Student: The target is an OsmC family protein from Erysipelothrix: MTSIYKTTAINETTVPNQTRIEDGLALAMTPPLDEQEGSNPEQLLAMSWATCLNATSQALLKARKLEHHSRVRVEVDLHKEANGVGYYFSAYAYLAVEGLSLEESERLVRQAHERCPVSKLIHGNEHVDVFVEAY

The starting nanobody, numbered sequentially, is: QVQLVESGGGLVQAGGSLRLSCAASGITSSIRTMGWYRQAPGKERELVAGISLPRGTTYYADSVKGRFTISRDNAKNTVYLQMNSLKPEDTAVYYCAARERGRAGYNYWGQGTQVTVSS

Computed backbone of the complex, before any changes:
């Protein structure tokens, strides 16, 4: 197993309300229901996947020699378990591609989901899927 | 396995309306998308409308946008296609289709229901 890039994120109680990249970006953290400015695990997951999936979609379009604008919208929800014991996330991504038919876009999002490194980490989770939508 | 049963097809005059229903039965918990395809004689089957079941996000072919509406009931096992301002060009066999989580496309299909729009 060969690594070509590594990053480390740190959250620690001695630096409250912050998550940071080691020697890099630092972000303020605030619980999702709090009115204060800041991010949360839901937002970080949504941003990570939206970034990765849209970049993968663009790479596939380029490989097909196509130029289309695209957008990935990711919804991450926090749910309580039905039996009241614990919580779980759902994460659903919606790809829109200007100028492609809905059928072409559905094929693209499935291929992108297979190739996207974030998708590969979360693949197989029953609360994760990809869809298409209008641009 | 999932079984899809369409209903609501028939003959209608141009400008009229028709409502198609698609009931899903069997092991339906893995279904993530339901939709409608249509196929006119001598033509390729085309996607008409779809709905993403977790959030209810809808999408439509350009040829039906503004005239057709896809929706679902609260039970999540039935979807509807409300077809308004029907045109002779909408004449086709309409198929309900469903996609399971993890599939590359629609993998369950109904038997189809005929819609005929007379001028």

Tutor: All structures and outcomes here are computed rather than measured, so every statement about binding is a prediction from a modeled interface.

Student: What happens in the first trial, with R55G and A104L?

Tutor: The variant ranks lower than the start, which remains the running best. It removes a positive charge from CDR2 and adds a greasy side chain to CDR3. Neither design docks reliably, so contacts cannot explain the drop.

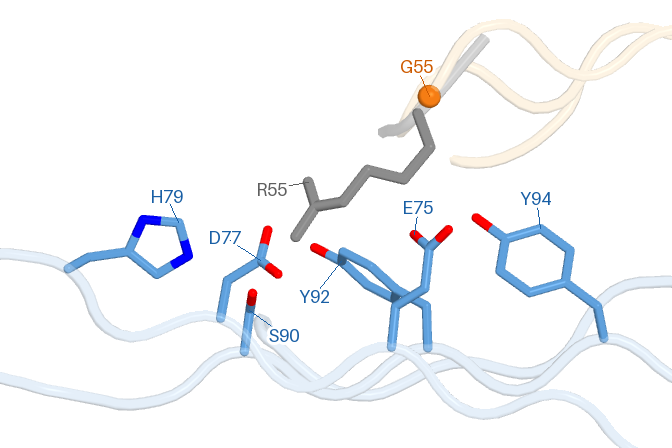
R55G near the target's Glu75, Asp77 and Tyr94, with the old side chain gray, the new one orange and target residues blue. Each close-up shows one of several predicted models, with close polar atoms joined by dashes; only those that persist from model to model count as bonds in the text.

Student: What about R55Y, G102P and R103I?

Tutor: This is a poorer predicted binder, so the start stays. CDR2 and CDR3 each lose an arginine, and proline restricts the CDR3 backbone. Again, there is no dependable pose to interpret.

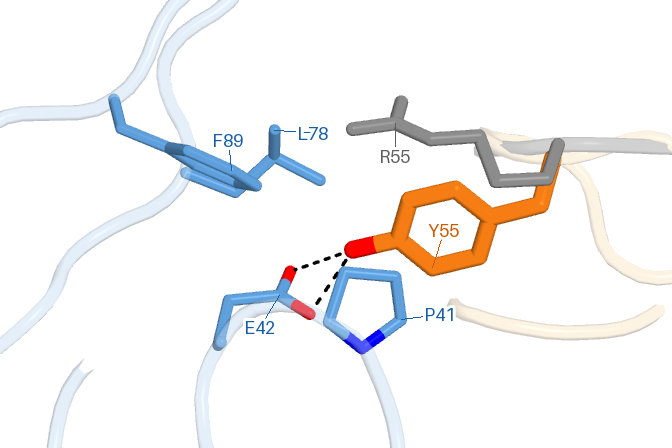
R55Y near the target's Pro41, Glu42, Leu78 and Phe89, with the old binder laid onto the new pose.

Student: And G50L with S52N?

Tutor: That ranks far higher and becomes the running best. A credible pose now appears. In CDR2, Leu50 supplies a side chain where glycine had none, resting against the target's Leu102 and Glu106. Asn52 lies against the target's Phe131 and hydrogen-bonds to the backbone of Val132. Nonpolar packing beside a directional bond to a strand plausibly fixes the loop in place, though the mutations share the credit.

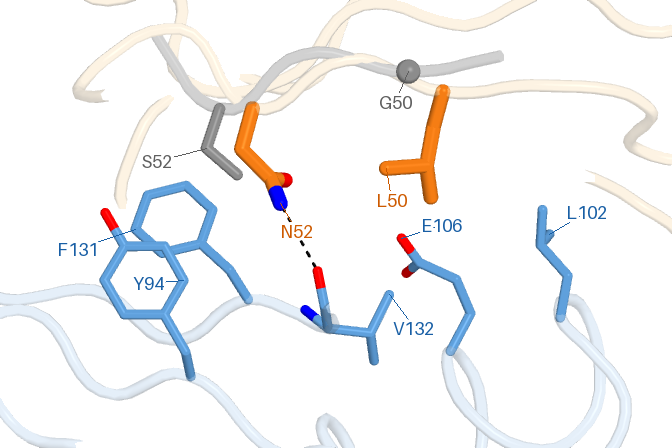
S52N and G50L with the target's Leu102, Glu106, Phe131 and Val132.

Student: How do R32N, T57V, R99K and E100R fare?

Tutor: They are expected to hurt badly and are dropped. In the running best, CDR1's Arg32 hydrogen-bonds to the backbone of the target's Glu126 and leans on Asp129 and Phe131. CDR3's Arg99 forms a salt bridge with the target's Asp129 and bonds to the Val130 backbone. The binder's Thr57 and Glu100 make little or no contact. The variant has no reliable pose, perhaps because asparagine lacks arginine's reach and lysine its forked hydrogen-bonding tip.

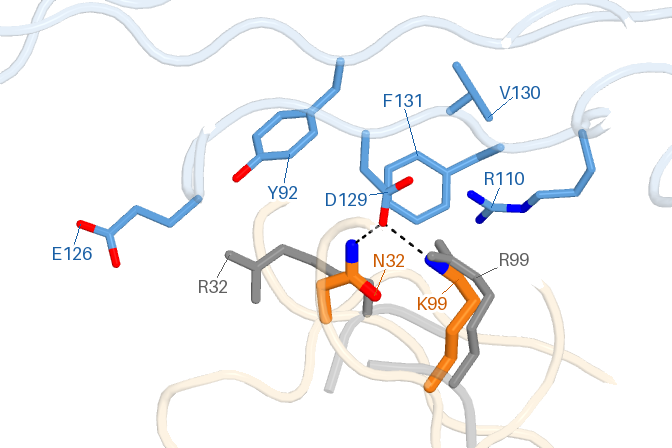
R99K and R32N with the target's Glu126, Asp129, Val130 and Phe131.

Student: What do L50A and R103E do?

Tutor: The pair is inferior by the score and is not kept. Ala50 loses leucine's contacts with the target's Leu102 and Glu106, while binder position 103 only grazes the target's Arg110 with either charge. The binder's Tyr59 shifts from the target's Glu133 and Ala134 toward Glu106, and Arg99 loses its bond to the target's Val130. Alanine is probably too short for this spot, though the charge reversal may contribute.

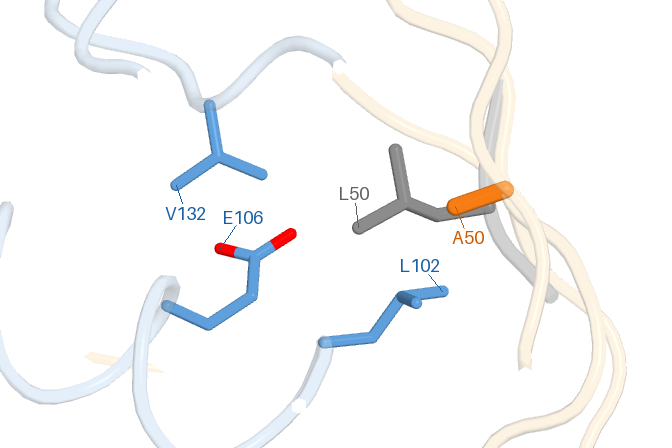
L50A with the target's Leu102, Glu106 and Val132.

Student: Next, L50G, E100T and A104L?

Tutor: The design ranks far lower, and the running best stands. Glycine removes the Leu50 side chain from the target's Leu102 and Glu106, and the docking becomes uncertain. That loss is the likeliest cause, since the binder's Glu100 had no steady partner and Ala104 only brushed the target's Arg110 and Glu114.

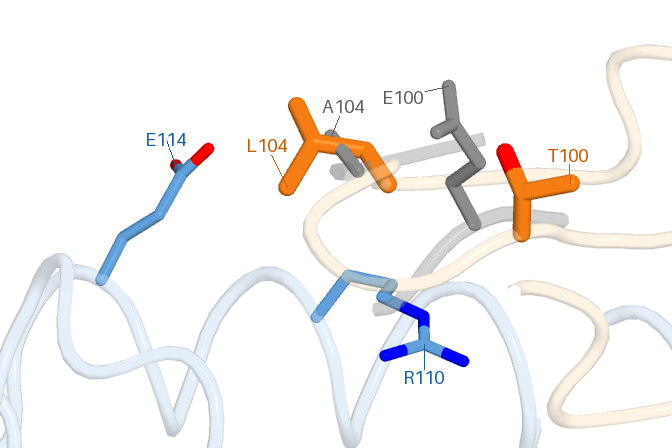
A104L and E100T with the target's Arg110 and Glu114.

Student: What comes of R32L, T33K, L50N and Y59S?

Tutor: A much poorer predicted binder, with no trustworthy pose, so none is kept. Leu32 cannot make arginine's side-chain bond to the target's Glu126, and Lys33 adds charge where threonine skimmed the target's Phe131. Asn50 makes a nonpolar contact site polar, and Ser59 gives up the ring that covered the target's Leu102 and Val132 through Ala134. The blame cannot be divided.

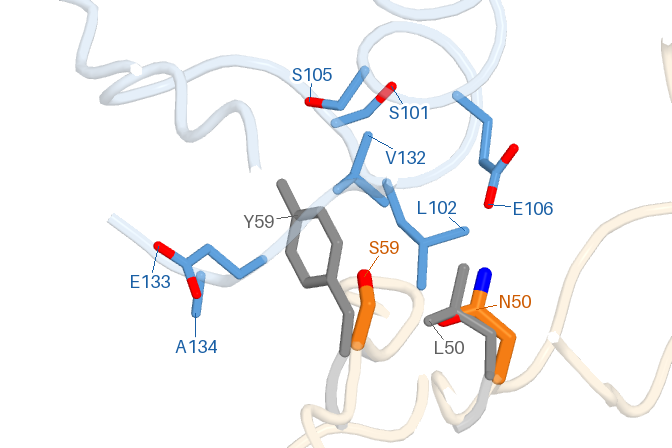
Y59S and L50N near the target's Leu102, Glu106 and Val132 to Ala134, with the variant laid onto the earlier pose.

Student: And L50T, R55K and Y59F?

Tutor: By the score these are far inferior, and they are discarded. The pose becomes unreliable even though Lys55 keeps the charge that paired with the target's Glu75 and Phe59 keeps its ring. Threonine is shorter and more polar than leucine and may cover the target's Leu102 poorly, but no mutation is isolated.

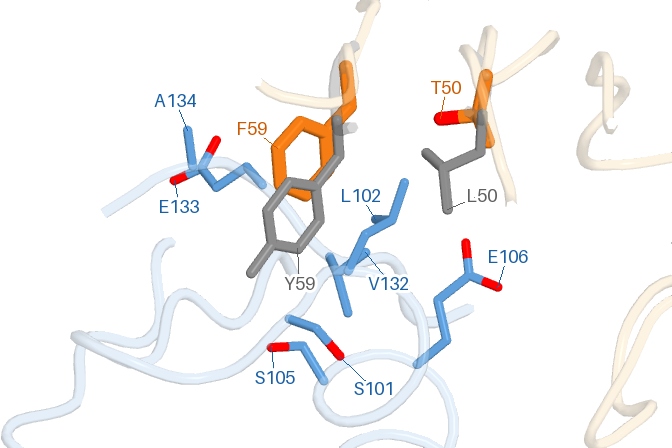
Y59F and L50T with the target's Leu102, Glu106 and Val132 to Ala134.

Student: How about L50H with R55G?

Tutor: Together they are expected to hurt a great deal, so nothing changes. Histidine puts a flat, polar ring where leucine met the target's Leu102 and Glu106, and glycine removes the salt bridge to the target's Glu75. Either could explain why the binder no longer docks convincingly.

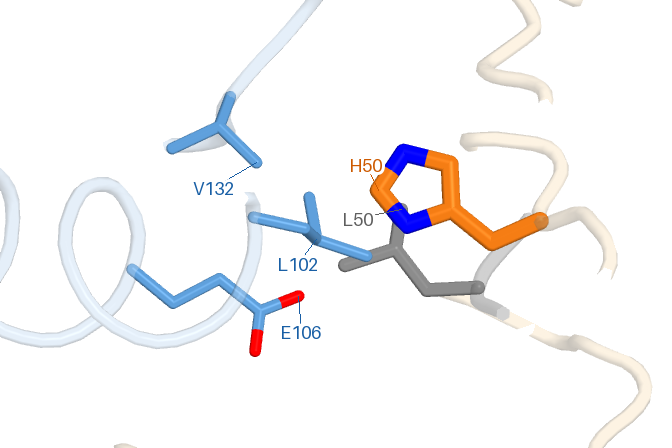
L50H with the target's Leu102, Glu106 and Val132.

Student: What happens with R99M and R101P?

Tutor: They rank far below the running best and are left behind. Methionine avoids the possible repulsion between the binder's Arg99 and the target's Arg110, but cannot bridge to Asp129. Proline removes Arg101's salt bridge to the target's Glu126 and constrains CDR3. No firm pose remains, suggesting that any relief is outweighed.

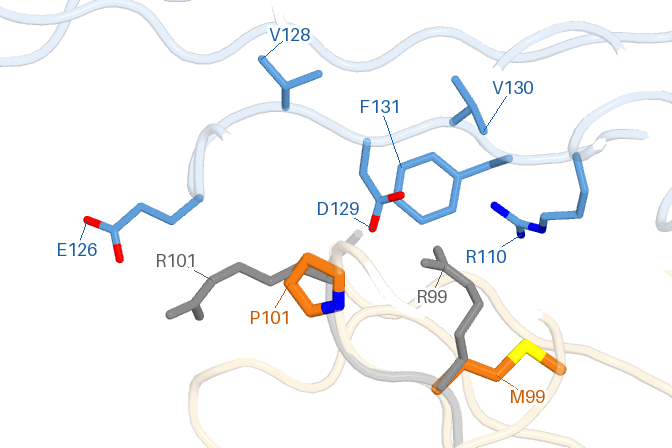
R99M and R101P near the target's Arg110, Glu126 and Asp129, with the variant laid onto the earlier pose.

Student: Then L50G, N52E, R55Y and Y106W?

Tutor: Predicted binding is far poorer, and the set is dropped. CDR2 gives up Leu50's packing, Arg55's charge pairing with the target's Glu75, and the Asn52 amide that bonded to the target's Val132. With no settled pose, little can be learned about Trp106, which replaces a tyrosine that just reached the target's Glu106.

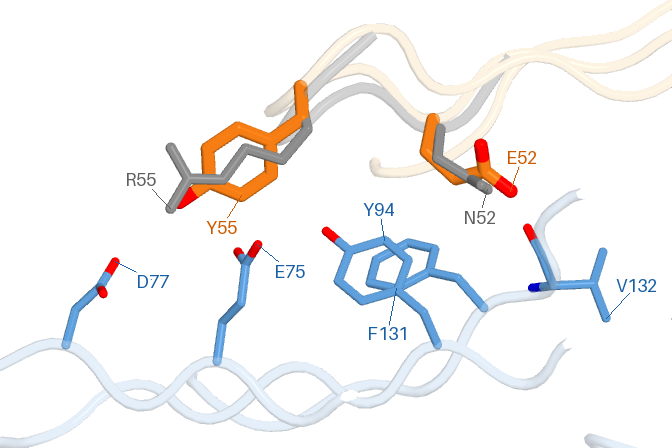
R55Y and N52E near the target's Glu75, Asp77, Phe131 and Val132, with the variant laid onto the earlier pose.

Student: What about R55T and R101K?

Tutor: This variant ranks much lower and is set aside, with its docking uncertain. Threonine cannot replace the salt bridge to the target's Glu75, whereas lysine could in principle still pair with the target's Glu126. That points toward the loss of Arg55, without proving it.

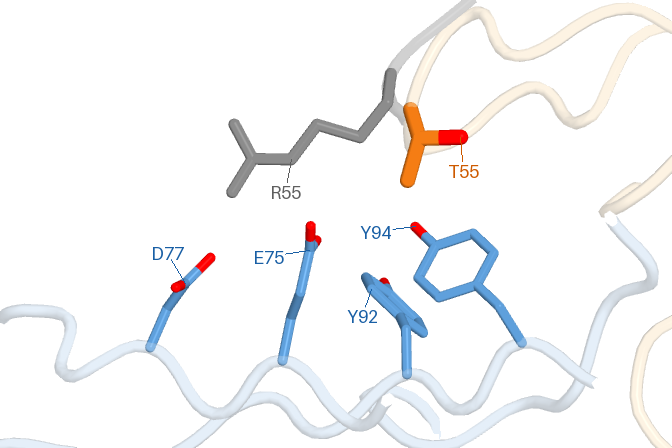
R55T with the target's Glu75, Asp77, Tyr92 and Tyr94.

Student: How do M34L, Y59G and A104F fare?

Tutor: They are expected to help, and all enter the running best. In CDR3, Phe104 lies against the target's Arg110 and Glu114, which alanine hardly reached; a ring can rest on the carbon stems of such charged residues. Gly59 surrenders most of tyrosine's packing, but the binder's Thr58 gains a backbone-to-backbone hydrogen bond with the target's Ala134. Position 34 in CDR1 has no steady contact either way. The ring and the new bond may both contribute.

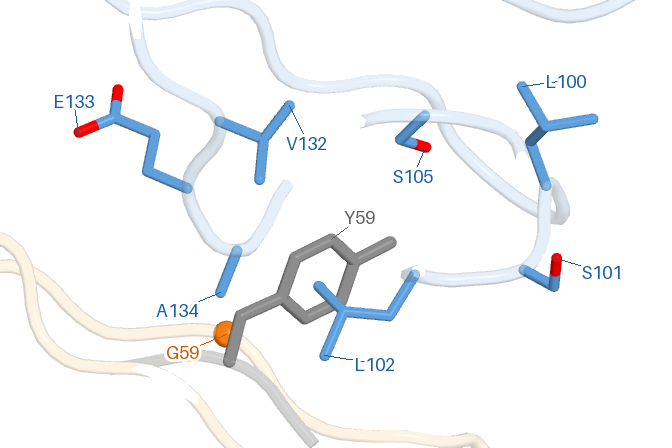
Y59G with the target's Leu102, Val132, Glu133 and Ala134.

Student: And L50E, T58V, R99L and G102D?

Tutor: The result is far inferior by the score, lacks a dependable pose and is not kept. Glu50 brings negative charge where leucine touched the target's Leu102, Val132 and acidic Glu106. Leu99 cannot pair with the target's Asp129, and Asp102 may repel that same residue, to which glycine's backbone bonded. Val58 could in principle keep threonine's backbone bond, so it is less suspect.

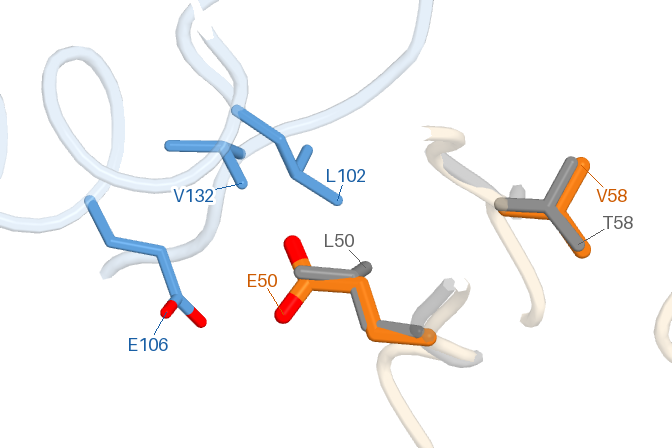
L50E and T58V near the target's Leu102, Glu106 and Val132, with the variant laid onto the earlier pose.

Student: What do T33V, R101M, G105D and Y106W do?

Tutor: They give a better predicted binder, which becomes the running best. Val33 swaps a hydroxyl for a methyl and now sits against the target's Phe131, a good nonpolar match. Met101 keeps contact with the target's Glu126 without the salt bridge, so that charge seems dispensable here. Asp105 lightly touches the target's Arg110, and Trp106 preserves tyrosine's packing and hydrogen bond with the target's Glu106.

Elsewhere, the binder's Phe104 gains contact with the target's His113 and trades its packing on Arg110 for a backbone hydrogen bond. The binder's Arg32 moves from the target's Tyr92 toward Asp129, and Thr58 loses its bond to the target's Ala134. No single mutation can claim the gain.

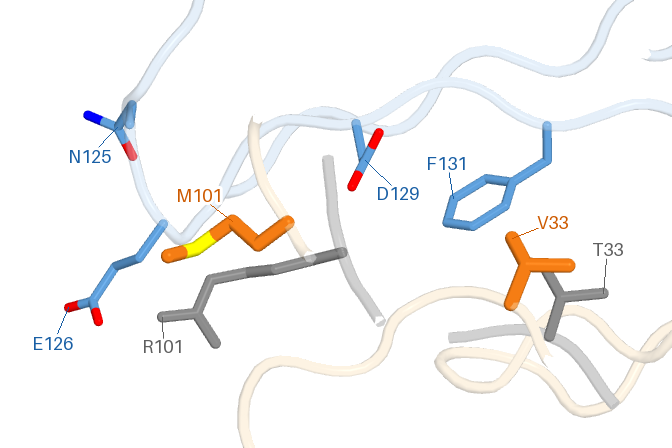
R101M and T33V with the target's Glu126, Asp129 and Phe131.

Student: What about P54L and G59L?

Tutor: The ranking is about level, so the running best stays. Leu54 touches the target's Tyr92 and Phe131 as proline did, and Leu59 restores packing along the target's Leu102 and Val132 through Ala134. The binder's Arg55 gains a hydrogen bond to the target's Tyr94 but loses a salt bridge to Asp77, and Asn52 loses its bond to the target's Val132. Gains and losses may cancel.

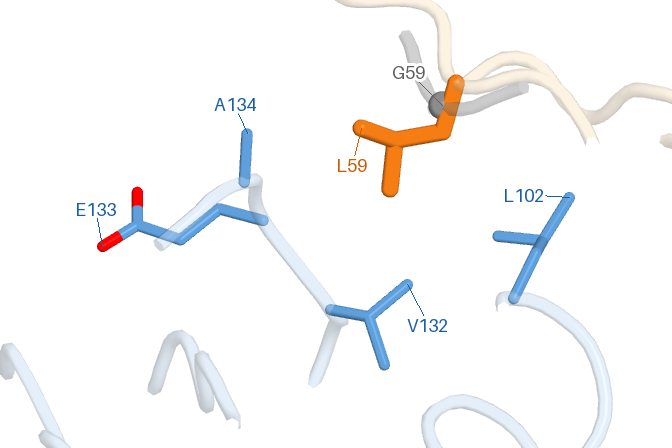
G59L with the target's Leu102, Val132, Glu133 and Ala134.

Student: And R32H, R99L, G102F and F104Y?

Tutor: These rank far lower and are dropped. His32 still hydrogen-bonds to the target's Asp129, but loses the salt bridge and the bond to Glu126. Leu99 touches the target's Arg110 instead of engaging Asp129 and Val130. Phe102 trades glycine's backbone bond to the target's His123 for packing on Gly124 and Asn125. Tyr104 bonds to the target's His123, but loses the His113 contact and the bond to Arg110. The binder's Leu50 and Trp106 also loosen their hold on the target's Glu106. Leaving the target's Asp129 without its arginine partners is a plausible major cost.

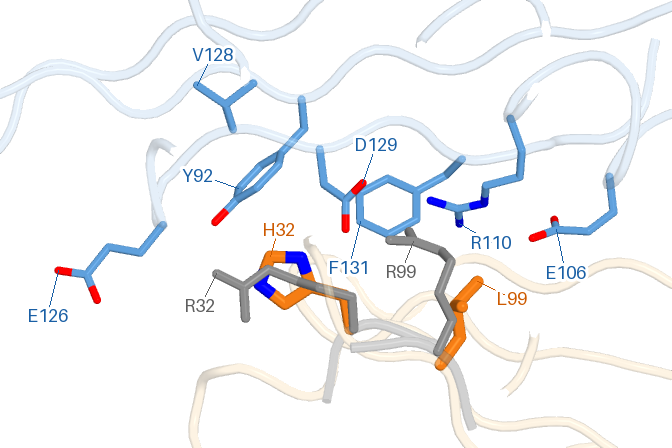
R32H and R99L with the target's Arg110, Glu126, Asp129 and Phe131.

Student: Which design is best overall?

Tutor: The one carrying T33V, M34L, G50L, S52N, Y59G, R101M, A104F, G105D and Y106W. It ranks far above the start, with moderate confidence in its predicted interface.

Its sequence is: QVQLVESGGGLVQAGGSLRLSCAASGITSSIRVLGWYRQAPGKERELVALINLPRGTTGYADSVKGRFTISRDNAKNTVYLQMNSLKPEDTAVYYCAAREMGRFDWNYWGQGTQVTVSS

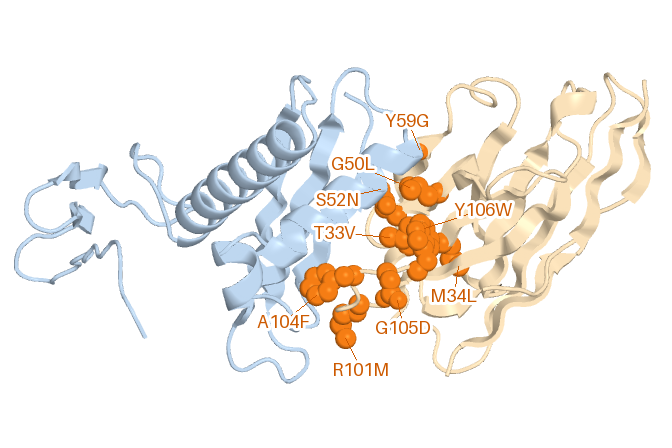
The whole final complex, with the target pale blue, the binder pale orange and side chains that differ from the start as orange spheres.

Student: So what does this target want from a binder?

Tutor: The predictions favor nonpolar packing flanked by arginines. On the target's helix, Leu102 and Glu106 are covered by the binder's Leu50 and framework Leu47, with Trp106 also bonding to Glu106. Further along, the target's His113 and Glu114 accommodate an aromatic ring at binder position 104. On the neighboring strand, the target's Phe131 suits compact residues such as Val33 and Pro54, with Asn52 bonding to the target's Val132 backbone.

The acidic patches favor arginine: binder positions 32 and 99 for the target's Asp129, and position 55 for its Glu75 and Asp77. Glycine at binder position 102 bonds through its backbone to the target's His123, while positions 59 and 101 look more forgiving.

The predictions argue against shrinking Leu50, making it polar or charged, or replacing those arginines, even with lysine. Since the mutations always come in groups, these are recurring patterns rather than isolated effects.